# Binder design against a DUF6950 family protein

This site on a DUF6950 family protein from Ancylobacter poses a mixed chemical problem. Its strands expose small hydrophobic side chains and backbone groups in need of hydrogen bonds, while acidic loops and a cluster of arginines lie close by. A partner has to cover the nonpolar surface without stranding those charges away from water.

Target sequence: MLASYLRELARHPHVWGERDCILIVADWWRLNHGLDPAASWRGTYHDEEGCRARLAERGGLLRVVRSAMREAGARRTFEPILGDVGLARAGDVIVGAIALGGGRWIGKSPEGIARFRARHVIAWSLR

Starting binder, 72 residues: QMTIEEARELLKEADSGFLDEFSKIIKEAIKGQGGTVPEVDFSKYKTKKSEKILKAYDLMVKEEDEEEEEEQ

Co-folded model of the target and the binder:
Amino acid sequence: MLASYLRELARHPHVWGERDCILIVADWWRLNHGLDPAASWRGTYHDEEGCRARLAERGGLLRVVRSAMREAGARRTFEPILGDVGLARAGDVIVGAIALGGGRWIGKSPEGIARFRARHVIAWSLR
Amino acid sequence: QMTIEEARELLKEADSGFLDEFSKIIKEAIKGQGGTVPEVDFSKYKTKKSEKILKAYDLMVKEEDEEEEEEQ
């Protein structure tokens, strides 16, 4: 399931408010659970400036994602495994990412998807 | 020692630039590795700024955990 999702993720362009670095986590969760944790978030912005404005209005990326995952009933994990979701630290910033296990992650940007090794800030069990 | 207010300000700054920085690093990795799915190692990325931002996120996660416990 994850491999097929990653193939789809690689084929589709980054689109702000529909398929972006934050929403890939929500889409993966939705595929596995049938509930979109980003339902009220999706479609509220259409460019990077819009995304920043929406985040600022709601207290920032950490609070927005954390609130959405809490509302979706997700359980925290402190040792993310393959398929878990979280916010991973990419240098000076955090991004939404899907865990590969062993401190490895998949994330999406306008430039494409990437695998990366990083510490996470917070993560949730897929199961 | 970092205060909650200092942490909030750092997170605002990080949120403001989050995709510019991530996109730039991915773009350079694609160019350097010649592939469409590069691999980047951020675990070795350690500057004073990045470590301070990490502490800010950790502090805010703890603060929000305490808020949730009190709401029960």

The binder meets the target through two helices and an intervening strand and loop. All structures and outcomes here are computed predictions, unverified by measurement. Each candidate is made from, and compared with, the best design so far, called the reference.

1. With Leu11 changed to Ile and Glu67 to Arg, the complex is predicted to stay about as stable, so the reference stands. Position 11, in the first helix, gives up only a glancing contact with target Leu62. Position 67, in the second helix, trades a salt bridge to target Arg63 for a like-charge pairing, which suggests that this bridge contributes little.

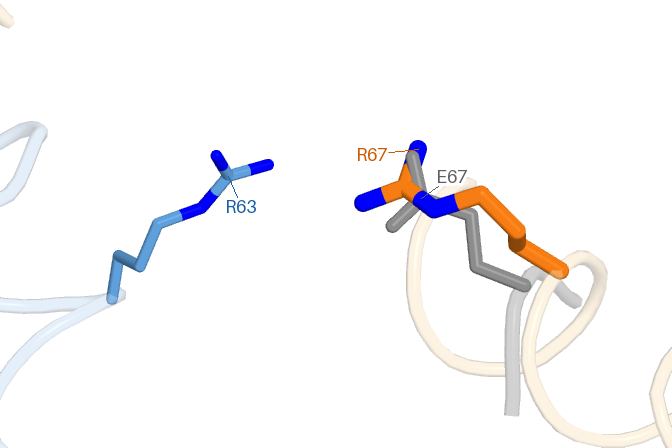
Glu67 to Arg beside target Arg63, with the old side chain gray, the new one orange and the target's residues blue. Only one of the repeated predictions is pictured each time, with dashes for its possible hydrogen bonds; a bond that most other predictions lack is treated as absent in the text.

2. Within the binder's strand, Val37 to Ala hardly alters predicted affinity and is not kept. Valine lies against target Ile113, Ala114 and Arg115. Alanine still meets the isoleucine and makes a backbone hydrogen bond to the arginine, so bulk seems dispensable here.

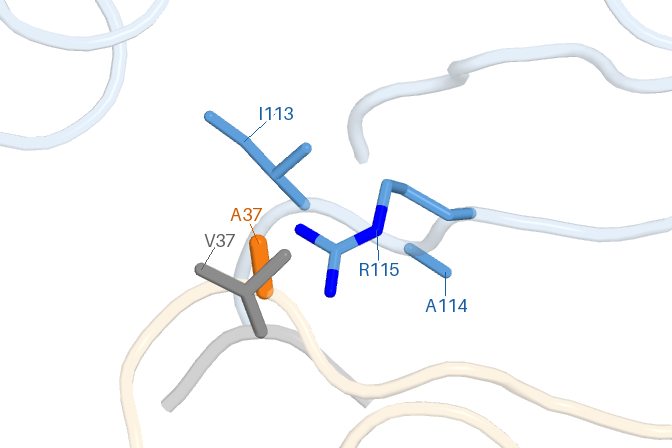
Val37 to Ala, with target Ile113, Ala114 and Arg115.

3. In the Ser50 to Met candidate, modelled recognition of the target is poorer, and serine stays. Early in the second helix, a hydrogen bond to target Arg89 gives way to packing against target Arg89, Asp92 and Val93, while the binder's strand loses contacts. A long side chain here may disturb how the rest of the binder sits.

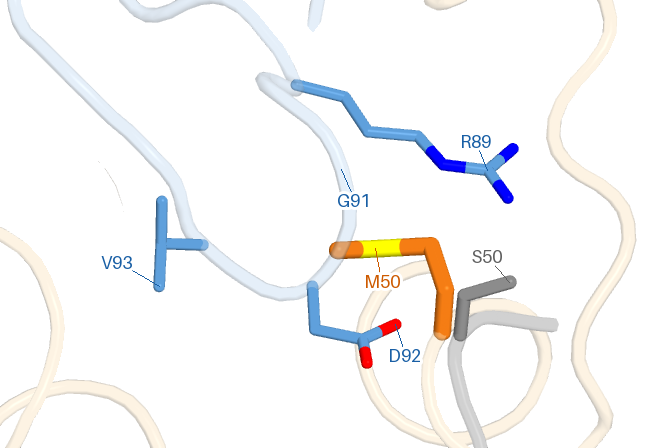
Ser50 to Met, with target Arg89, Gly91, Asp92 and Val93.

4. After Glu51 to Lys, the complex is expected to hold much as before, and the change is dropped. The second helix loses a salt bridge to target Arg89, and lysine finds no lasting partner. Either the bridge is worth little or new contacts along the first helix offset its loss.

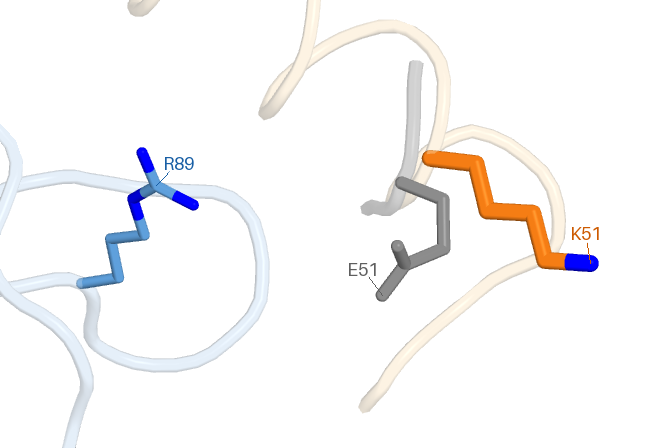
Glu51 to Lys, with target Arg89.

5. In the binder's loop, Ser43 to Ala leaves computed affinity about the same and is not adopted. Both residues rest against target Arg117 and share a backbone hydrogen bond with it, an interaction that needs no hydroxyl.

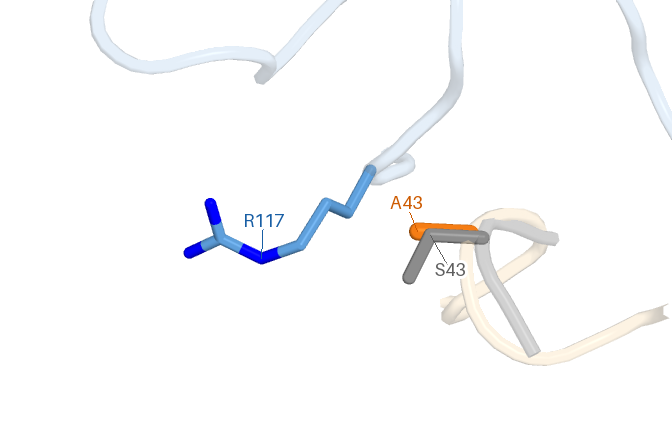
Ser43 to Ala, with target Arg117.

6. In the candidate with Ala14 to Lys and Asp20 to Arg, predicted recognition is similar, so neither first-helix change is kept. Lys14 turns a marginal contact with target Asp92 into a salt bridge. Arg20 replaces repulsion from target Glu48 with another bridge, but approaches the positive target Arg52. That repulsion and lost loop contacts may cancel the gains.

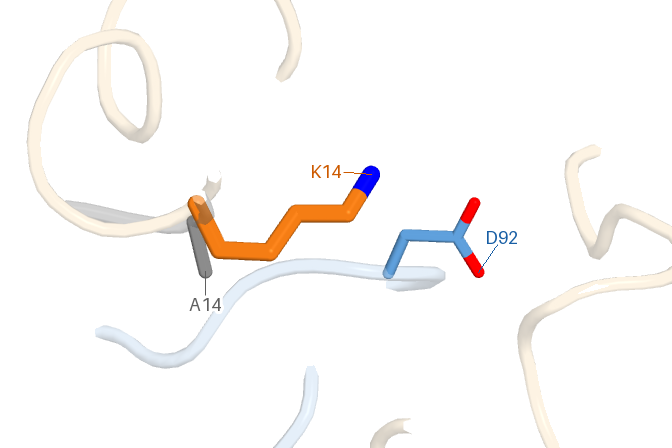
Ala14 to Lys, with target Asp92.

7. With Pro38 to Tyr and Ser43 to Asp, the modelled complex is about as strong, and the reference stands. Tyrosine has the amide hydrogen that proline lacks, and its backbone pairs with target Ile113 as well as Arg115. Position 43, however, lets go of target Arg117, so pairing gained at one end may be paid for at the other.

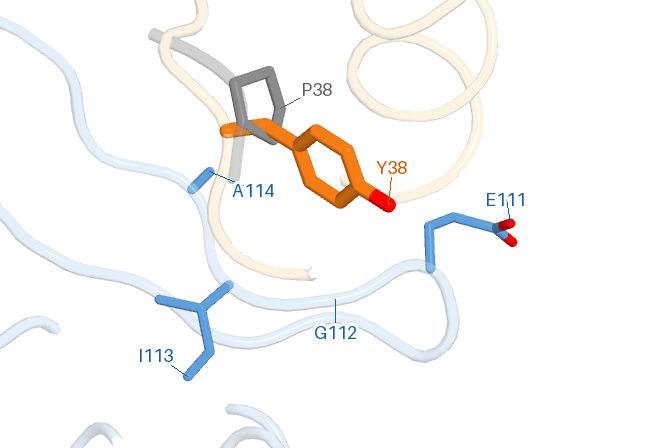
Pro38 to Tyr, with target Glu111, Gly112, Ile113 and Ala114.

8. Within the strand, Glu39 to Asp makes no clear difference to predicted affinity and is set aside. The shorter acid largely withdraws from target Arg115, implying that this side-chain contact is minor.

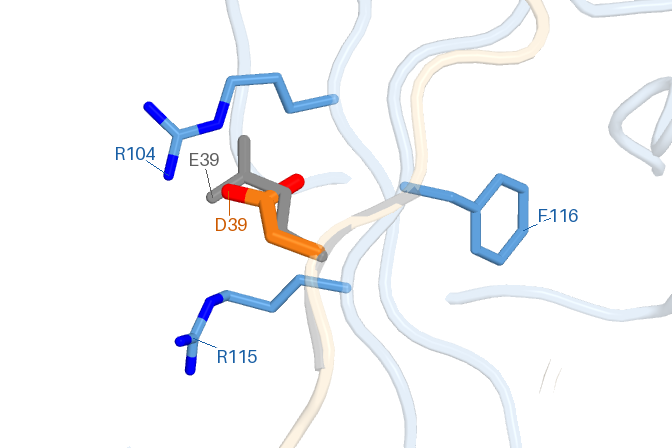
Glu39 to Asp, with target Arg104, Arg115 and Phe116.

9. In the Leu54 to Met candidate, predicted recognition is better, making it the new reference. From the second helix, leucine meets only target Arg89, whereas methionine also reaches target Val93 and Ile94. Its longer, unbranched chain probably covers hydrophobic surface that leucine cannot.

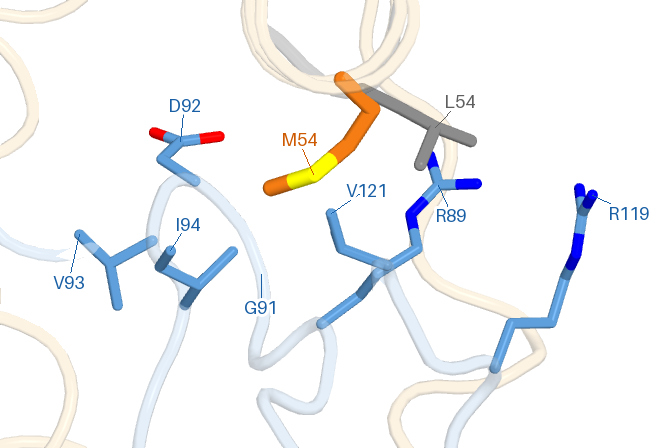
Leu54 to Met, with target residues including Arg89, Val93 and Ile94.

10. With Leu19 to Phe, the complex is computed to stay much as it is, and leucine remains. The ring preserves the first helix's contacts with target Trp16 and Cys21 and adds target Glu48 and Arg52. These charged neighbours may offer little reward for extra hydrophobic area.

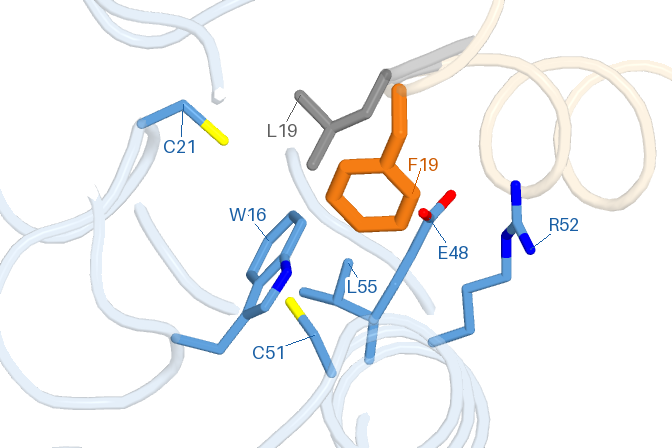
Leu19 to Phe, with target residues including Trp16, Cys21, Glu48 and Arg52.

11. Together, Glu21 to Asp and Glu68 to Arg decrease predicted affinity and are discarded. Position 21, in the first helix, remains an acid beside target Asp92. In the second helix, Arg68 forfeits salt bridges to target Arg66 and Arg70 and puts positive charge by the latter. That reversal is a plausible cause, but it is not tested alone.

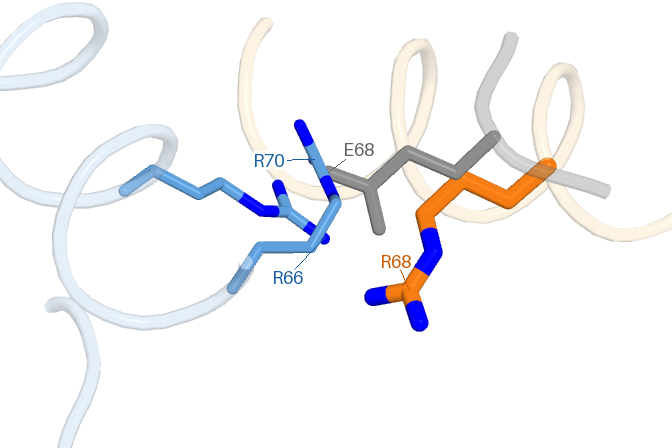
Glu68 to Arg, with target Arg66 and Arg70.

12. In the Asp20 to Trp candidate, modelled recognition is essentially unchanged, and aspartate stays. Removing the acid ends both a repulsion from target Glu48 and a salt bridge to target Arg52, which may balance out. The indole only grazes the glutamate.

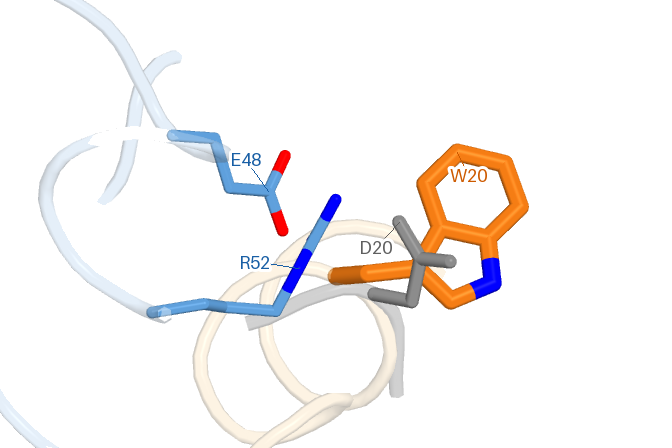
Asp20 to Trp, with target Glu48 and Arg52.

13. With Ile26 changed to Gly, the complex is predicted to weaken, so isoleucine is retained. It sits against target Ala114, whereas glycine makes no lasting contact, and backbone bonds to target Arg117 also disappear. Lost hydrophobic packing and a more flexible first helix are both likely costs.

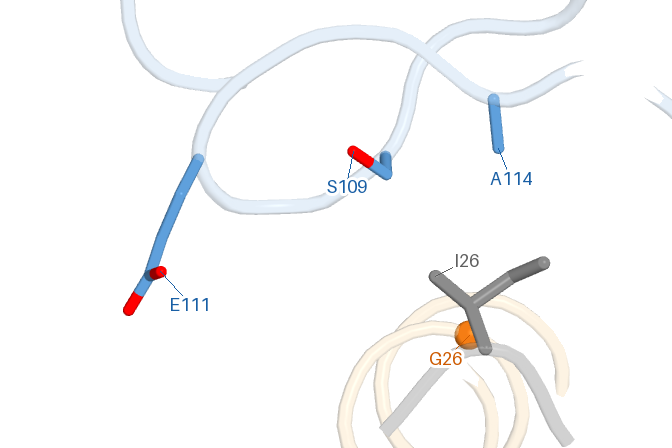
Ile26 to Gly, with target Ser109, Glu111 and Ala114.

14. Within the binder, Tyr45 to Arg and Tyr57 to Leu lower computed affinity and are rejected. In the loop, position 45 loses its hold on target Gly91 and Asp92. In the second helix, Leu57 still meets target Ile94 and Val121 but no longer Leu62, and binder Met54 slips off target Val93 and Ile94. Either missing ring, or both, could be responsible.

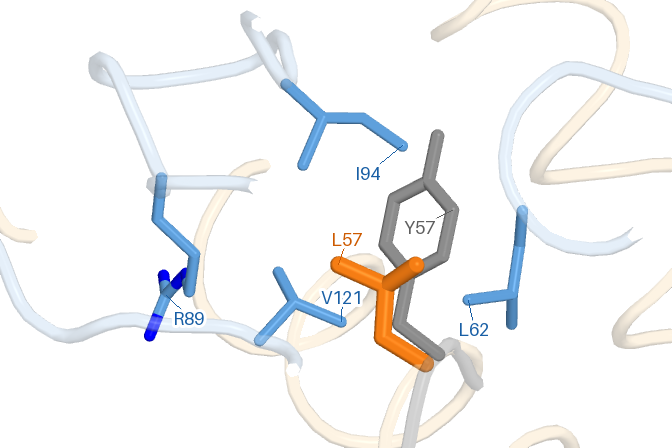
Tyr57 to Leu, with target Leu62, Arg89, Ile94 and Val121.

15. In the candidate with Glu21 to Tyr and Pro38 to Val, predicted recognition improves, and both changes enter the reference. Tyr21 removes an acid from beside target Asp92, hydrogen bonds to that residue's backbone and covers target Gly91 through Val93. Val38 adds backbone pairing with target Ile113. The same pairing brings no net gain in candidate 7, which hints at a role for Tyr21, but neither change is isolated.

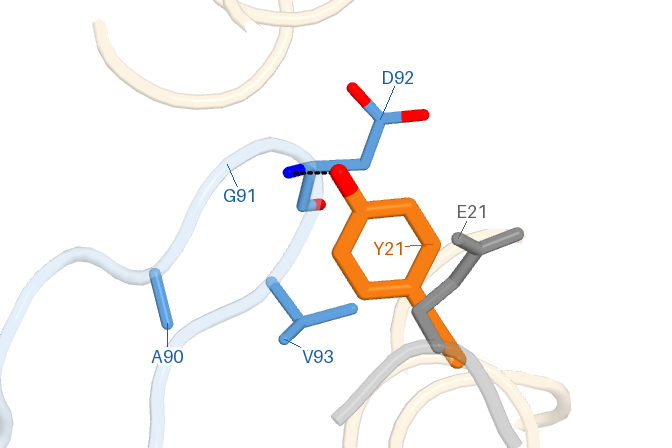
Glu21 to Tyr, with target Ala90, Gly91, Asp92 and Val93.

16. With Phe18 to Met, the modelled complex strengthens, and this becomes the reference. From the first helix, phenylalanine touches target Ile22, Leu55, Leu61 and Val93, while methionine settles on target Val93 and Val95. Binder Lys46, Thr47 and Ser50 also form new contacts around target Gly91 and Asp92. The flexible side chain may let the binder seat better, though its own contacts do not clearly explain the gain.

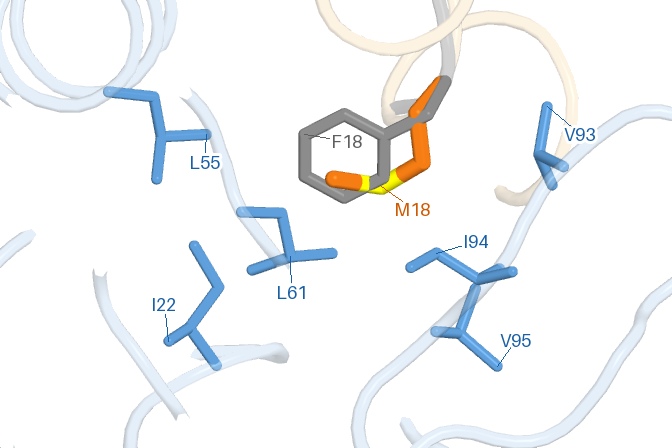
Phe18 to Met, with target residues including Ile22, Leu55, Leu61, Val93 and Val95.

Candidate 16 is the best design overall and is predicted to bind far better than the start. It carries Phe18 to Met, Glu21 to Tyr, Pro38 to Val and Leu54 to Met.

Final sequence: QMTIEEARELLKEADSGMLDYFSKIIKEAIKGQGGTVVEVDFSKYKTKKSEKIMKAYDLMVKEEDEEEEEEQ

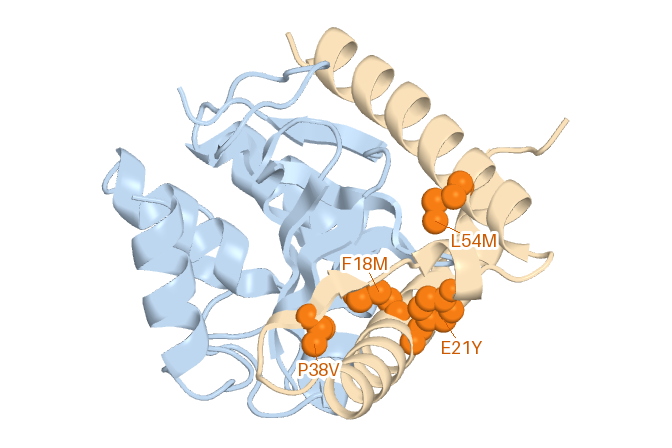
The final complex, with the target pale blue, the binder pale orange and side chains that differ from the start as orange spheres.

The predictions favor a binder that covers the target's hydrophobic stretch from Val93 to Val95, using flexible methionines at binder positions 18 and 54. They also favor a hydrophobic side chain at position 26 against target Ala114, and a small polar one at position 50. On the evidence of paired changes, they prefer tyrosine at 21 together with valine at 38, whose backbone pairs with the target's strand, and they support keeping the tyrosines at 45 and 57 and an acid at 68 facing target Arg66 and Arg70.

The changes to avoid are glycine at binder position 26, a long side chain such as methionine at 50 and, probably, positive charge at 68. Rearranging charges at 14, 20, 51 and 67, or adding aromatic bulk at 19 and 20, brings no clear predicted benefit.